Interviewer: What is the target, and where does the binder sit?

Designer: It is Cas6/Cse3/CasE, a type I-E CRISPR-associated protein from Pseudomonadota. The binder, a nanobody, is modelled against a largely hydrophobic patch of its beta strands.

Interviewer: The target sequence is: MKEFSIKKPASIKGYPIHRMVAALTNGAPHLWRDNGDTLTIRTAAPLDAQGLVLPEVPAGELRLFSLRACVASKVRGRHIYPPRGDHAARQAWLGKQGLRHGFEVVAVHCTSDIARVSDQSGRNFTLDATDFTGVLKVTDATAFQAALRAGVGSTGKAFGFSLLSI

The starting nanobody is: QVQLQESGGGLVQAGGSLRLSCAASGTTISNYHNGWYRQAPGKEREFVATILRDGITIYADSVKGRFTISRDNAKNTVYLQMNSLKPEDTAVYYCAVIRVGGNSRFYWGQGTQVTVSS

A model of the two together, with the target as the first chain:
């Protein structure tokens, strides 16, 4: 599993990126994040670019992190989002993710917005888009490495969510 | 190559104030996230404050409202203003510079002692 940084025009956003990443990875599993003029892709697929092996982080170590996530709970097949502006609820969600994924949130800042996205058929819908930045402490190295590979949060991976950057 | 020198520690009475400084050389601090950590005897090193490259500040709950992190890019220096000091704030304070990019490597200073007497 490697992480790649690819240059892209800053004007390219949203759905075109989804198509670009799917083409670059030939449909293989991946996580991605739009950074503006670069695109981060995390995948086991071979890319025509230099990749960096994901770091192994021992338990007890501190790391700065960032994460764009769709903060949602799934109740009886429906996604439930925190009220807009409820940053405490979003931070609590991240704390629960940490329990599952072998990290403790030591400090965090978050902002939230609505992401408008389209699926393959051109259907438009919205996702909660929360940007987290902060400090984490690894509590379970095995679970944490699995989260770096699979992502944090299950919703919106195809739309550039769930890539935990450290 | 990166060298960090903390200063401004010392002995202070509870309720008092101190200003810590961290002068950096061998790099430009505005290209990094910067932070302060502390370690009391027999305890693990704990997070105090960070200032991100874009200027966003994050504080530990135990210091919110009392401590302020800032930086002066012209002086290549990070500050920690500590007000309303408590005996529980007694520790060695470490400056940290955190490399931006994929593998947030911490660079540490040597530390400065802060002792708060009751």
């Amino acid at each position: 599993m490697k992480e790649f940084s690819i240059k892209k025009p800053a004007s390219i956003k949203g759905y075109p990126i989804h198509r670009m990443v799917a083409a670059l990875t030939n449909g293989a599993p991946h996580l991605w994040r739009d950074n503006g003029d670069t695109l981060t892709i995390r995948t086991a697929a071979p890319l025509d670019a230099q990749g960096l092996v994901l770091p192994e982080v021992p338990a007890g170590e501190l790391r700065l992190f960032s994460l764009r996530a769709c903060v949602a709970s799934k109740v009886r097949g429906r996604h439930i989002y925190p009220p807009r502006g409820d940053h405490a609820a979003r931070q609590a969600w991240l704390g629960k993710q940490g329990l599952r994924h072998g990290f403790e949130v030591v400090a965090v800042h978050c902002t939230s917005d609505i992401a408008r996205v389209s699926d393959q058929s051109g259907r438009n819908f919205t996702l909660d888009a929360t940007d987290f930045t902060g400090v984490l402490k690894v509590t379970d190295a095995t679970a944490f490495q699995a989260a770096l590979r699979a992502g944090v949060g299950s919703t919106g991976k195809a739309f550039g969510f769930s890539l935990l950057s450290i | 190559q990166v060298q960090l020198q903390e200063s401004g520690g010392g002995l202070v009475q509870a309720g008092g104030s101190l200003r810590l400084s961290c002068a950096a050389s061998g790099t430009t601090i505005s290209n990094y996230h910067n932070g302060w950590y502390r370690q009391a005897p027999g305890k693990e090193r704990e997070f105090v404050a960070t200032i991100l490259r874009d200027g966003i500040t994050i504080y530990a709950d135990s210091v919110k409202g009392r401590f302020t992190i800032s930086r002066d890019n012209a002086k290549n220096t990070v500050y920690l203003q500590m007000n309303s000091l408590k005996p529980e704030d007694t520790a060695v304070y470490y400056c940290a510079v955190i490399r931006v990019g994929g593998n947030s490597r911490f660079y540490w200073g040597q530390g400065t002692q802060v002792t708060v007497s009751s």

How are changes judged?

Designer: All structures and binding outcomes are computer predictions, not laboratory measurements. Numbering is sequential, with no antibody scheme.

Interviewer: The first mutant has L52R and S104I. In the nanobody, L52 of CDR2 rests on target T133, and S104 of CDR3 hydrogen-bonds to the backbone of target L64. What happens?

Designer: Predicted affinity is far lower, and no reliable pose emerges. Burying a charge or losing the serine's bond could be responsible.

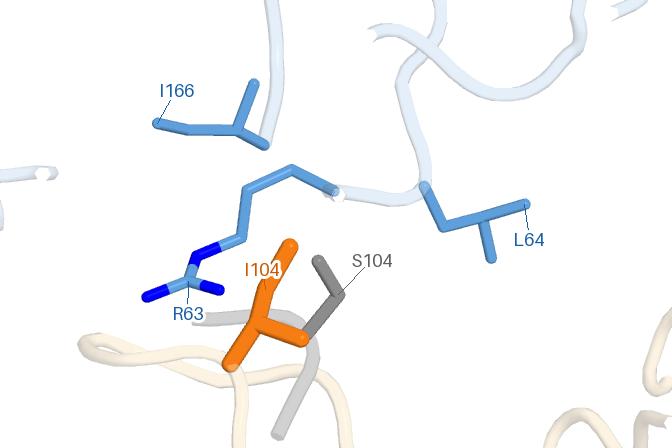
S104I near target R63, L64 and I166, with the old side chain gray, the new one orange and target residues blue. Each close-up shows one of several predicted models, with close polar atoms joined by dashes; the text goes by what most predictions agree on, which may be fewer bonds.

Interviewer: And L52Y with S104I, at those same contacts?

Designer: Computed binding goes down, with an uncertain pose. Both mutants share S104I, but tyrosine may also be too bulky.

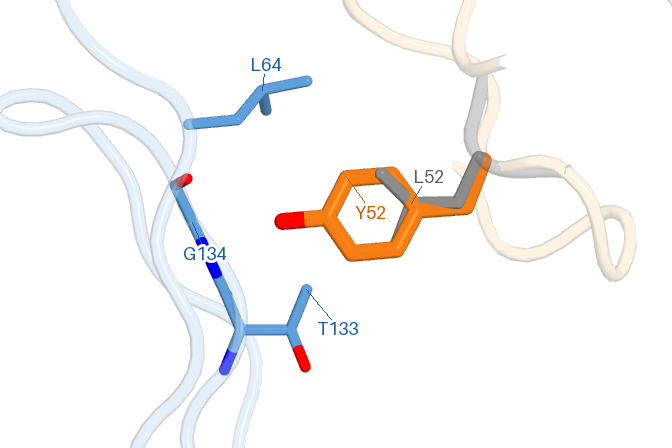
L52Y, overlaid on the earlier pose, near target L64, T133 and G134.

Interviewer: What about V100I and G101A in CDR3? V100 has no stable contact, and G101 grazes target I166.

Designer: This outperforms the start in silico and becomes the best design so far. I100 has no stable contact either, and A101 brushes target L52. Binder S104 gains a backbone-to-backbone hydrogen bond with target I166, while binder F106 leaves target L62. The benefit may come from loop shape.

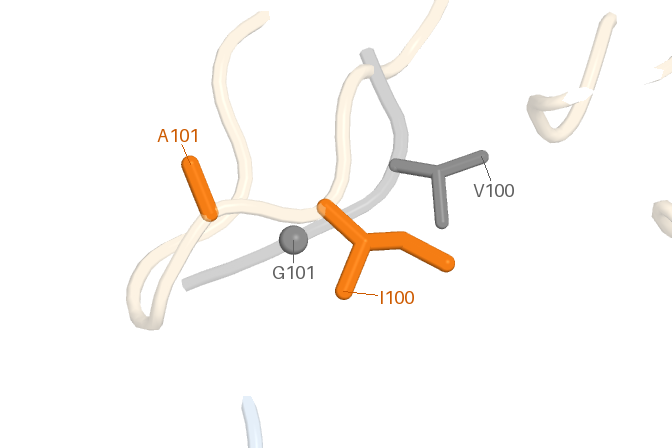
V100I and G101A, with no target residue close enough to draw.

Interviewer: Next, T50D and A101L. T50 in CDR2 lightly touches target L64, as A101 does target L52.

Designer: Computed binding falls sharply, leaving no dependable pose. Aspartate probably suits the hydrophobic surroundings poorly, though the larger leucine could contribute.

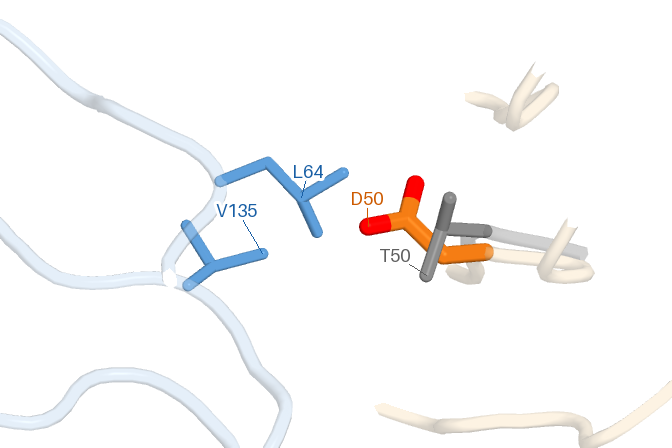
T50D near target L64 and V135.

Interviewer: How do G102K and S104R fare? G102 skims target E3 and I166, and S104 packs against I166 and bonds to its backbone.

Designer: Predicted affinity is much lower, and the placement is unreliable. Two long, positive side chains may not fit this loop together.

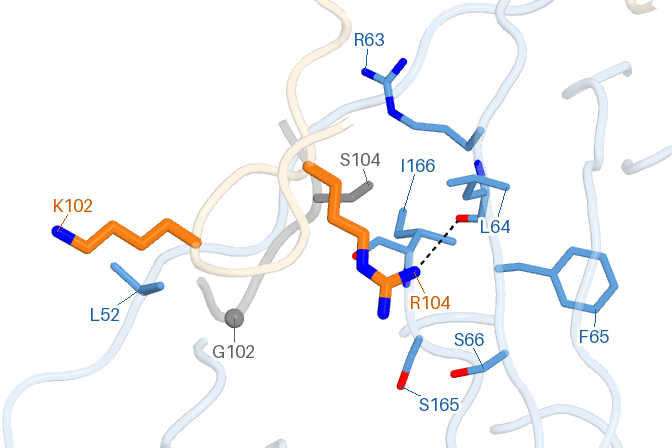
G102K and S104R near target R63, L64, S165 and I166.

Interviewer: Suppose G102K comes with N103Y instead. N103 hydrogen-bonds to the backbone of target V53 and rests on target P55.

Designer: That underperforms badly in silico, again without a trustworthy pose. The shared lysine is a suspect, though it is never tested alone.

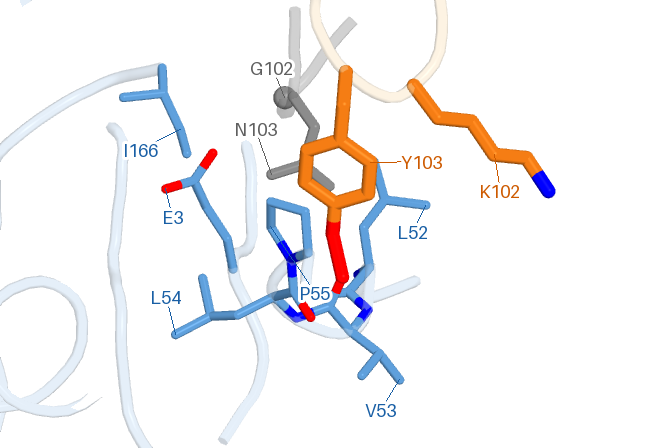
G102K and N103Y near target E3, V53, P55 and I166.

Interviewer: What of G102P and S104G, replacing the glycine near target E3 and the serine on target I166?

Designer: Computed binding goes down. P102 settles against target E3 and L52, but G104 only grazes target R63 and I166, without the backbone bond. Glycine there may loosen the loop.

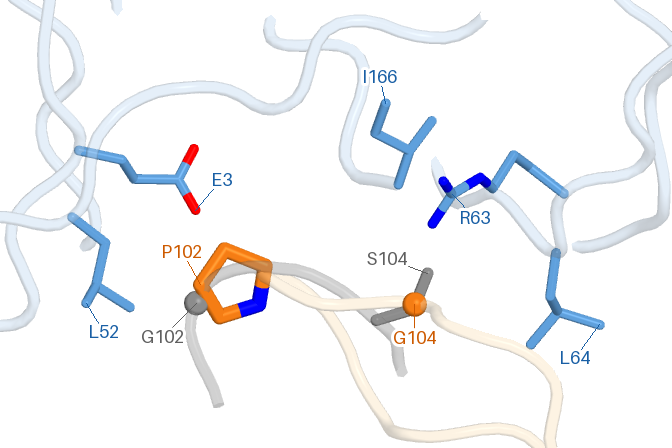
G102P and S104G near target E3, L52, R63 and I166.

Interviewer: And G102P with H33A? H33 in CDR1 lies against target L64.

Designer: Predicted affinity is about the same, so neither is kept. A33 still meets target L64, and P102 meets target L52. Binder S104 trades its bond with target I166 for one with target R63, and packing shifts elsewhere. Gains and losses may cancel.

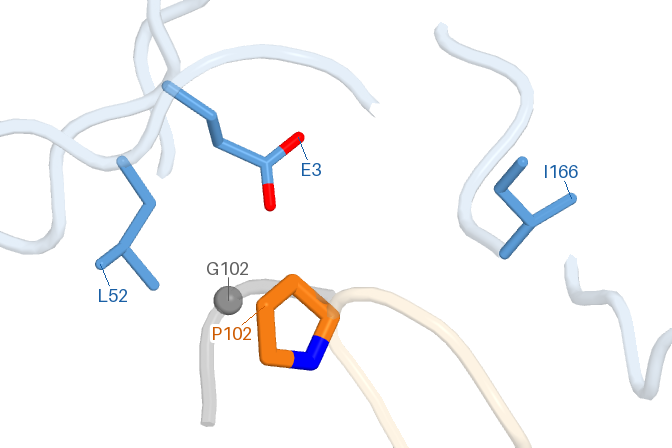
G102P near target E3, L52 and I166.

Interviewer: In CDR2, what do L52F and I56L do? The old residues contact target T133 and H109, respectively.

Designer: The mutant underperforms in silico. F52 adds target L64 and L56 adds target T133, but binder S104 loses its backbone bond with target I166. Extra bulk here may nudge CDR3 out of place.

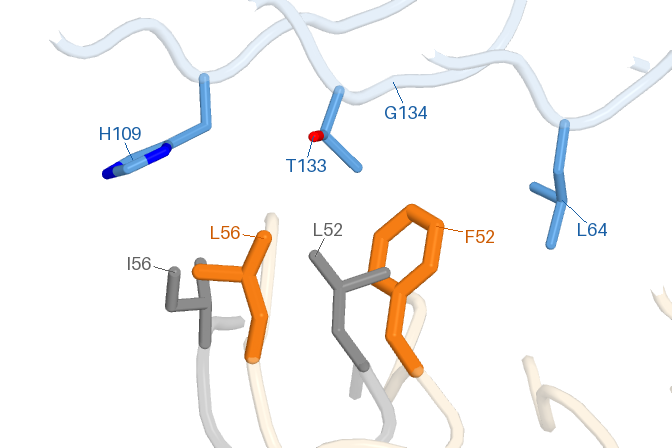
L52F and I56L near target L64, H109 and T133.

Interviewer: Then I58P and F106G. I58 in CDR2 covers target A107 and H109, and F106 in CDR3 leans on target R63.

Designer: Computed binding drops steeply, with no credible pose. Both substitutions probably remove useful packing, and proline may distort the backbone.

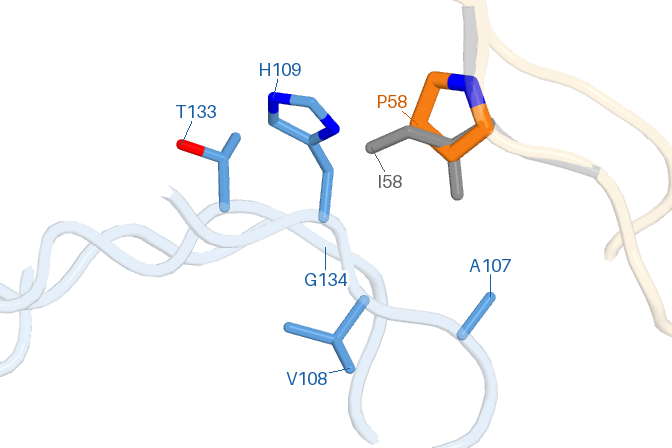
I58P, overlaid on the earlier pose, near target A107, H109 and T133.

Interviewer: What if that isoleucine changes through I58R, with S104L at the contact with target I166?

Designer: Predicted affinity is far lower, and the pose is unresolved. Arginine may be a poor substitute for compact hydrophobic packing, but its effect cannot be separated from the leucine's.

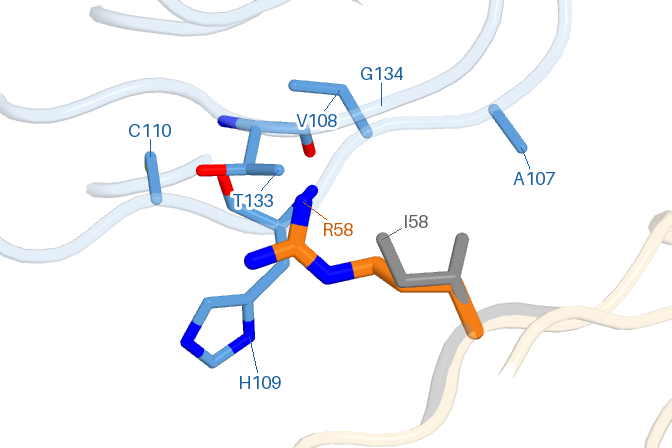
I58R, overlaid on the earlier pose, near target A107, H109 and T133.

Interviewer: Consider G102P with N103W. G102 skims target E3 and I166, while N103 engages target V53 and P55.

Designer: Computed binding goes up, making this the best design so far. W103 spreads over target E3, L52, L54, P55 and I166, while P102 makes only light contact. Binder S104 moves its hydrogen bond from target I166 to L64. The broad ring, a stiffer loop or both may help.

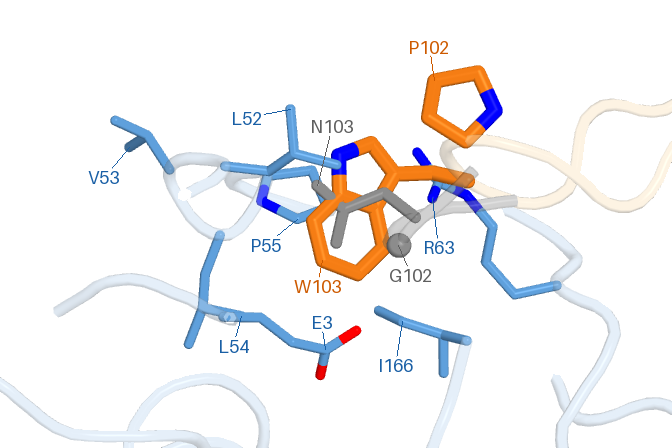
G102P and N103W near target E3, L52, L54, P55 and I166.

Interviewer: How about R105F and F106Y? R105 has no lasting contact, and F106 now sits against target L62, R63 and V135.

Designer: Predicted affinity is higher, and both carry forward. Y106 hydrogen-bonds to the backbone of target L64, while F105 finds no steady partner. The new hydroxyl is a plausible cause, though F105 could act indirectly.

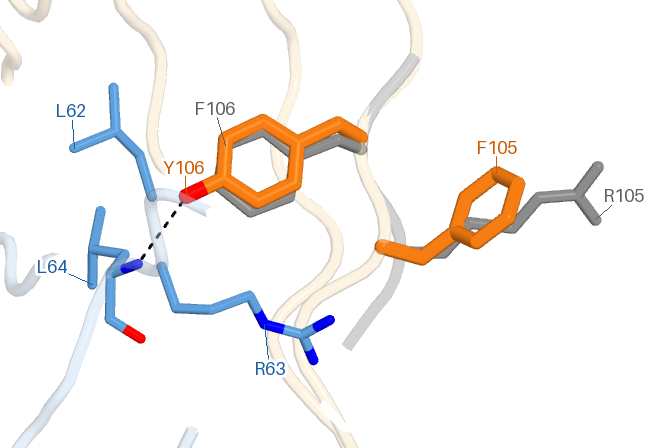
R105F and F106Y near target L62, R63 and L64, with the old binder overlaid on the new pose.

Interviewer: And Y59D with Y106V? Y59 in CDR2 brushes target A107, and Y106 makes that backbone bond.

Designer: Computed binding is essentially unchanged, so the best design so far stands. D59 still brushes target A107, and V106 loses steady contact. Binder I100 picks up target S165, which may compensate. The tyrosine's bond looks dispensable.

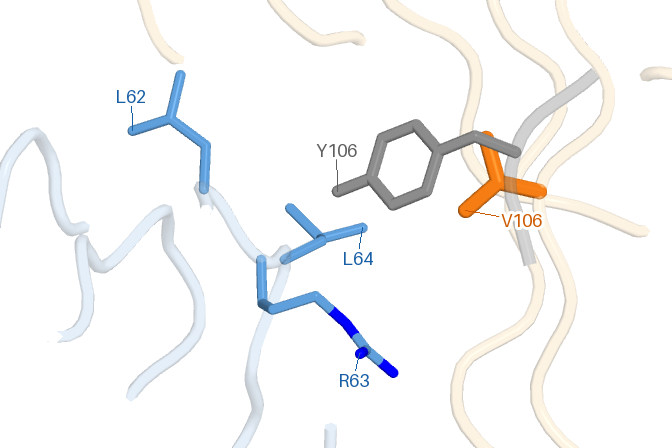
Y106V near target L62, R63 and L64.

Interviewer: Next are L52N and I58K. Both old residues touch target T133, and I58 also covers target A107 and H109.

Designer: This underperforms heavily in silico and cannot be placed reliably. Polar and charged replacements probably disrupt CDR2's hydrophobic packing.

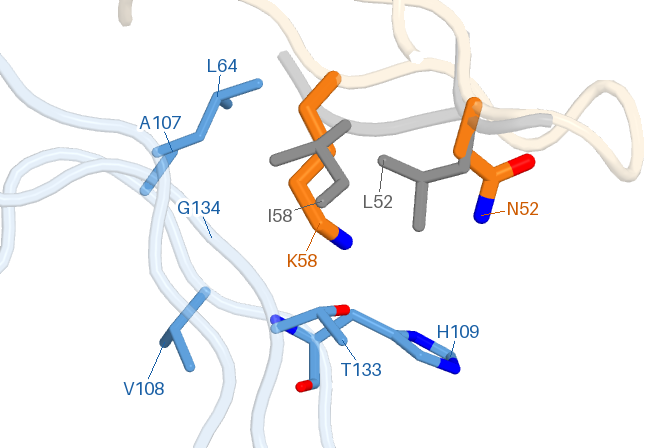
L52N and I58K near target L64, A107, H109 and T133.

Interviewer: What about I29L and W103N? I29 in CDR1 has no stable contact. W103 now lies against target E3, R42, L54 and P55, and bonds to the backbone of target V53.

Designer: Computed binding rises, giving a new best design so far. L29 makes no steady contact, and N103 rests on target L52. Binder A101 gains a backbone-to-backbone bond with target I166, while binder I100 and P102 reach target S165 and E3, respectively. The smaller residue may let this version of the loop settle closer, though I29L could contribute.

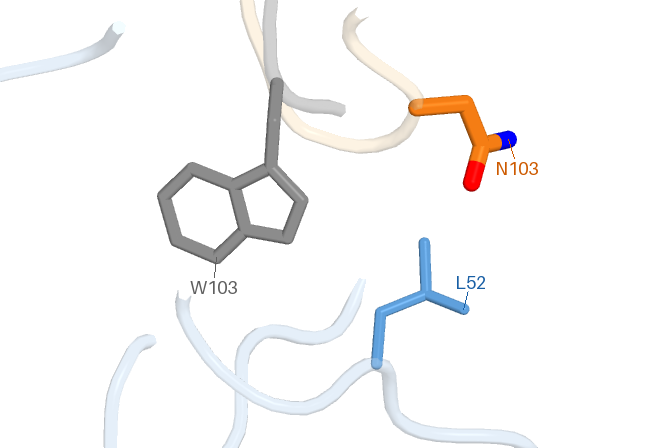
W103N near target L52, with the old binder overlaid on the new pose.

Interviewer: How do L52T and S104R compare? Binder L52 contacts target L64 and T133, and S104 now just grazes target R63 and I166.

Designer: They roughly tie in silico and are not kept. T52 hardly reaches target T133, and binder I100 and P102 lose some packing. R104 forms a salt bridge with target E3, rests on target P55 and bonds to the backbone of target I166, perhaps offsetting those losses.

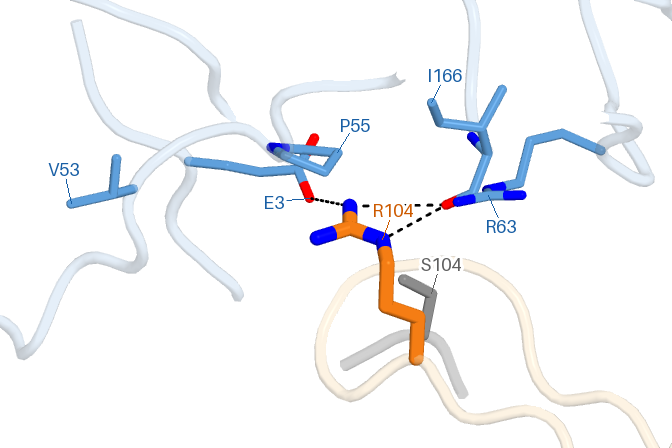
S104R near target E3, P55 and I166.

Interviewer: And S104R with P102E, where the proline lies against target E3 and S5?

Designer: Predicted affinity stays about level, so neither is adopted. E102 hydrogen-bonds to target S5 and T38, and R104 pairs with target E3 and bonds to the backbone of target V53. Binder A101 loses its bond with target I166, so the new polar contacts may merely replace what is lost.

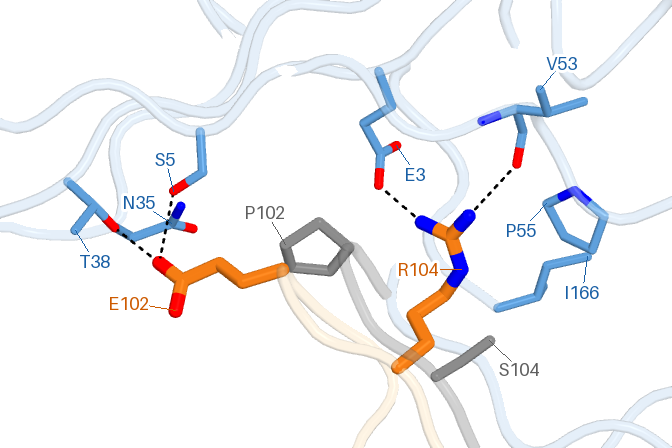
P102E and S104R near target E3, S5, T38 and V53.

Interviewer: Which design is best overall?

Designer: The one carrying I29L, V100I, G101A, G102P, R105F and F106Y, with predicted affinity far higher than the start: QVQLQESGGGLVQAGGSLRLSCAASGTTLSNYHNGWYRQAPGKEREFVATILRDGITIYADSVKGRFTISRDNAKNTVYLQMNSLKPEDTAVYYCAVIRIAPNSFYYWGQGTQVTVSS

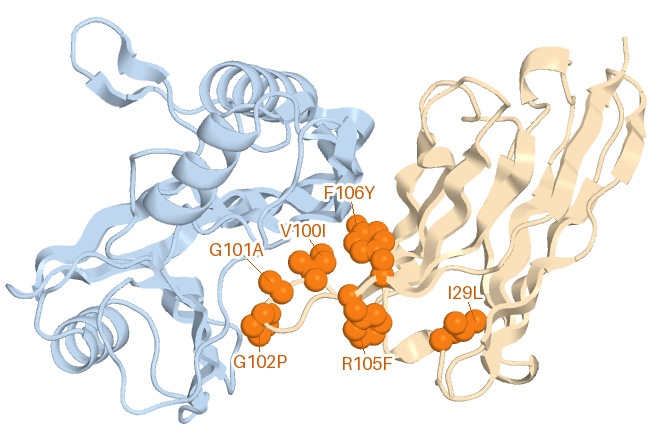
The final complex, with the target pale blue, the binder pale orange and side chains that differ from the start as orange spheres.

Interviewer: What does this target want from a binder?

Designer: The predictions favor medium-sized hydrophobic side chains at binder 52, 56 and 58, over target L64, A107, H109 and T133. Binder H33 and I98 also cover target L64, though alanine seems tolerated at 33. In the framework, which goes untested, aromatic Y37 and F47 cover target L62, V106, A107 and V135, and E44 forms a salt bridge with target K137.

In CDR3, they favor a close-fitting loop: hydrophobic I100 on target L64, F65, S165 and I166, small A101 bonded to the target's terminal backbone, P102 against target E3 and S5, and compact N103 on target L52. Binder Y106 suits target R63 and the L64 backbone but appears replaceable.

They disfavor mutants with charge at binder 50, 52 or 58, aromatic rings at 52, proline at 58, lysine at 102, isoleucine or leucine at 104, or glycine at 104 or 106. Because the substitutions come in pairs, each of these preferences remains an inference.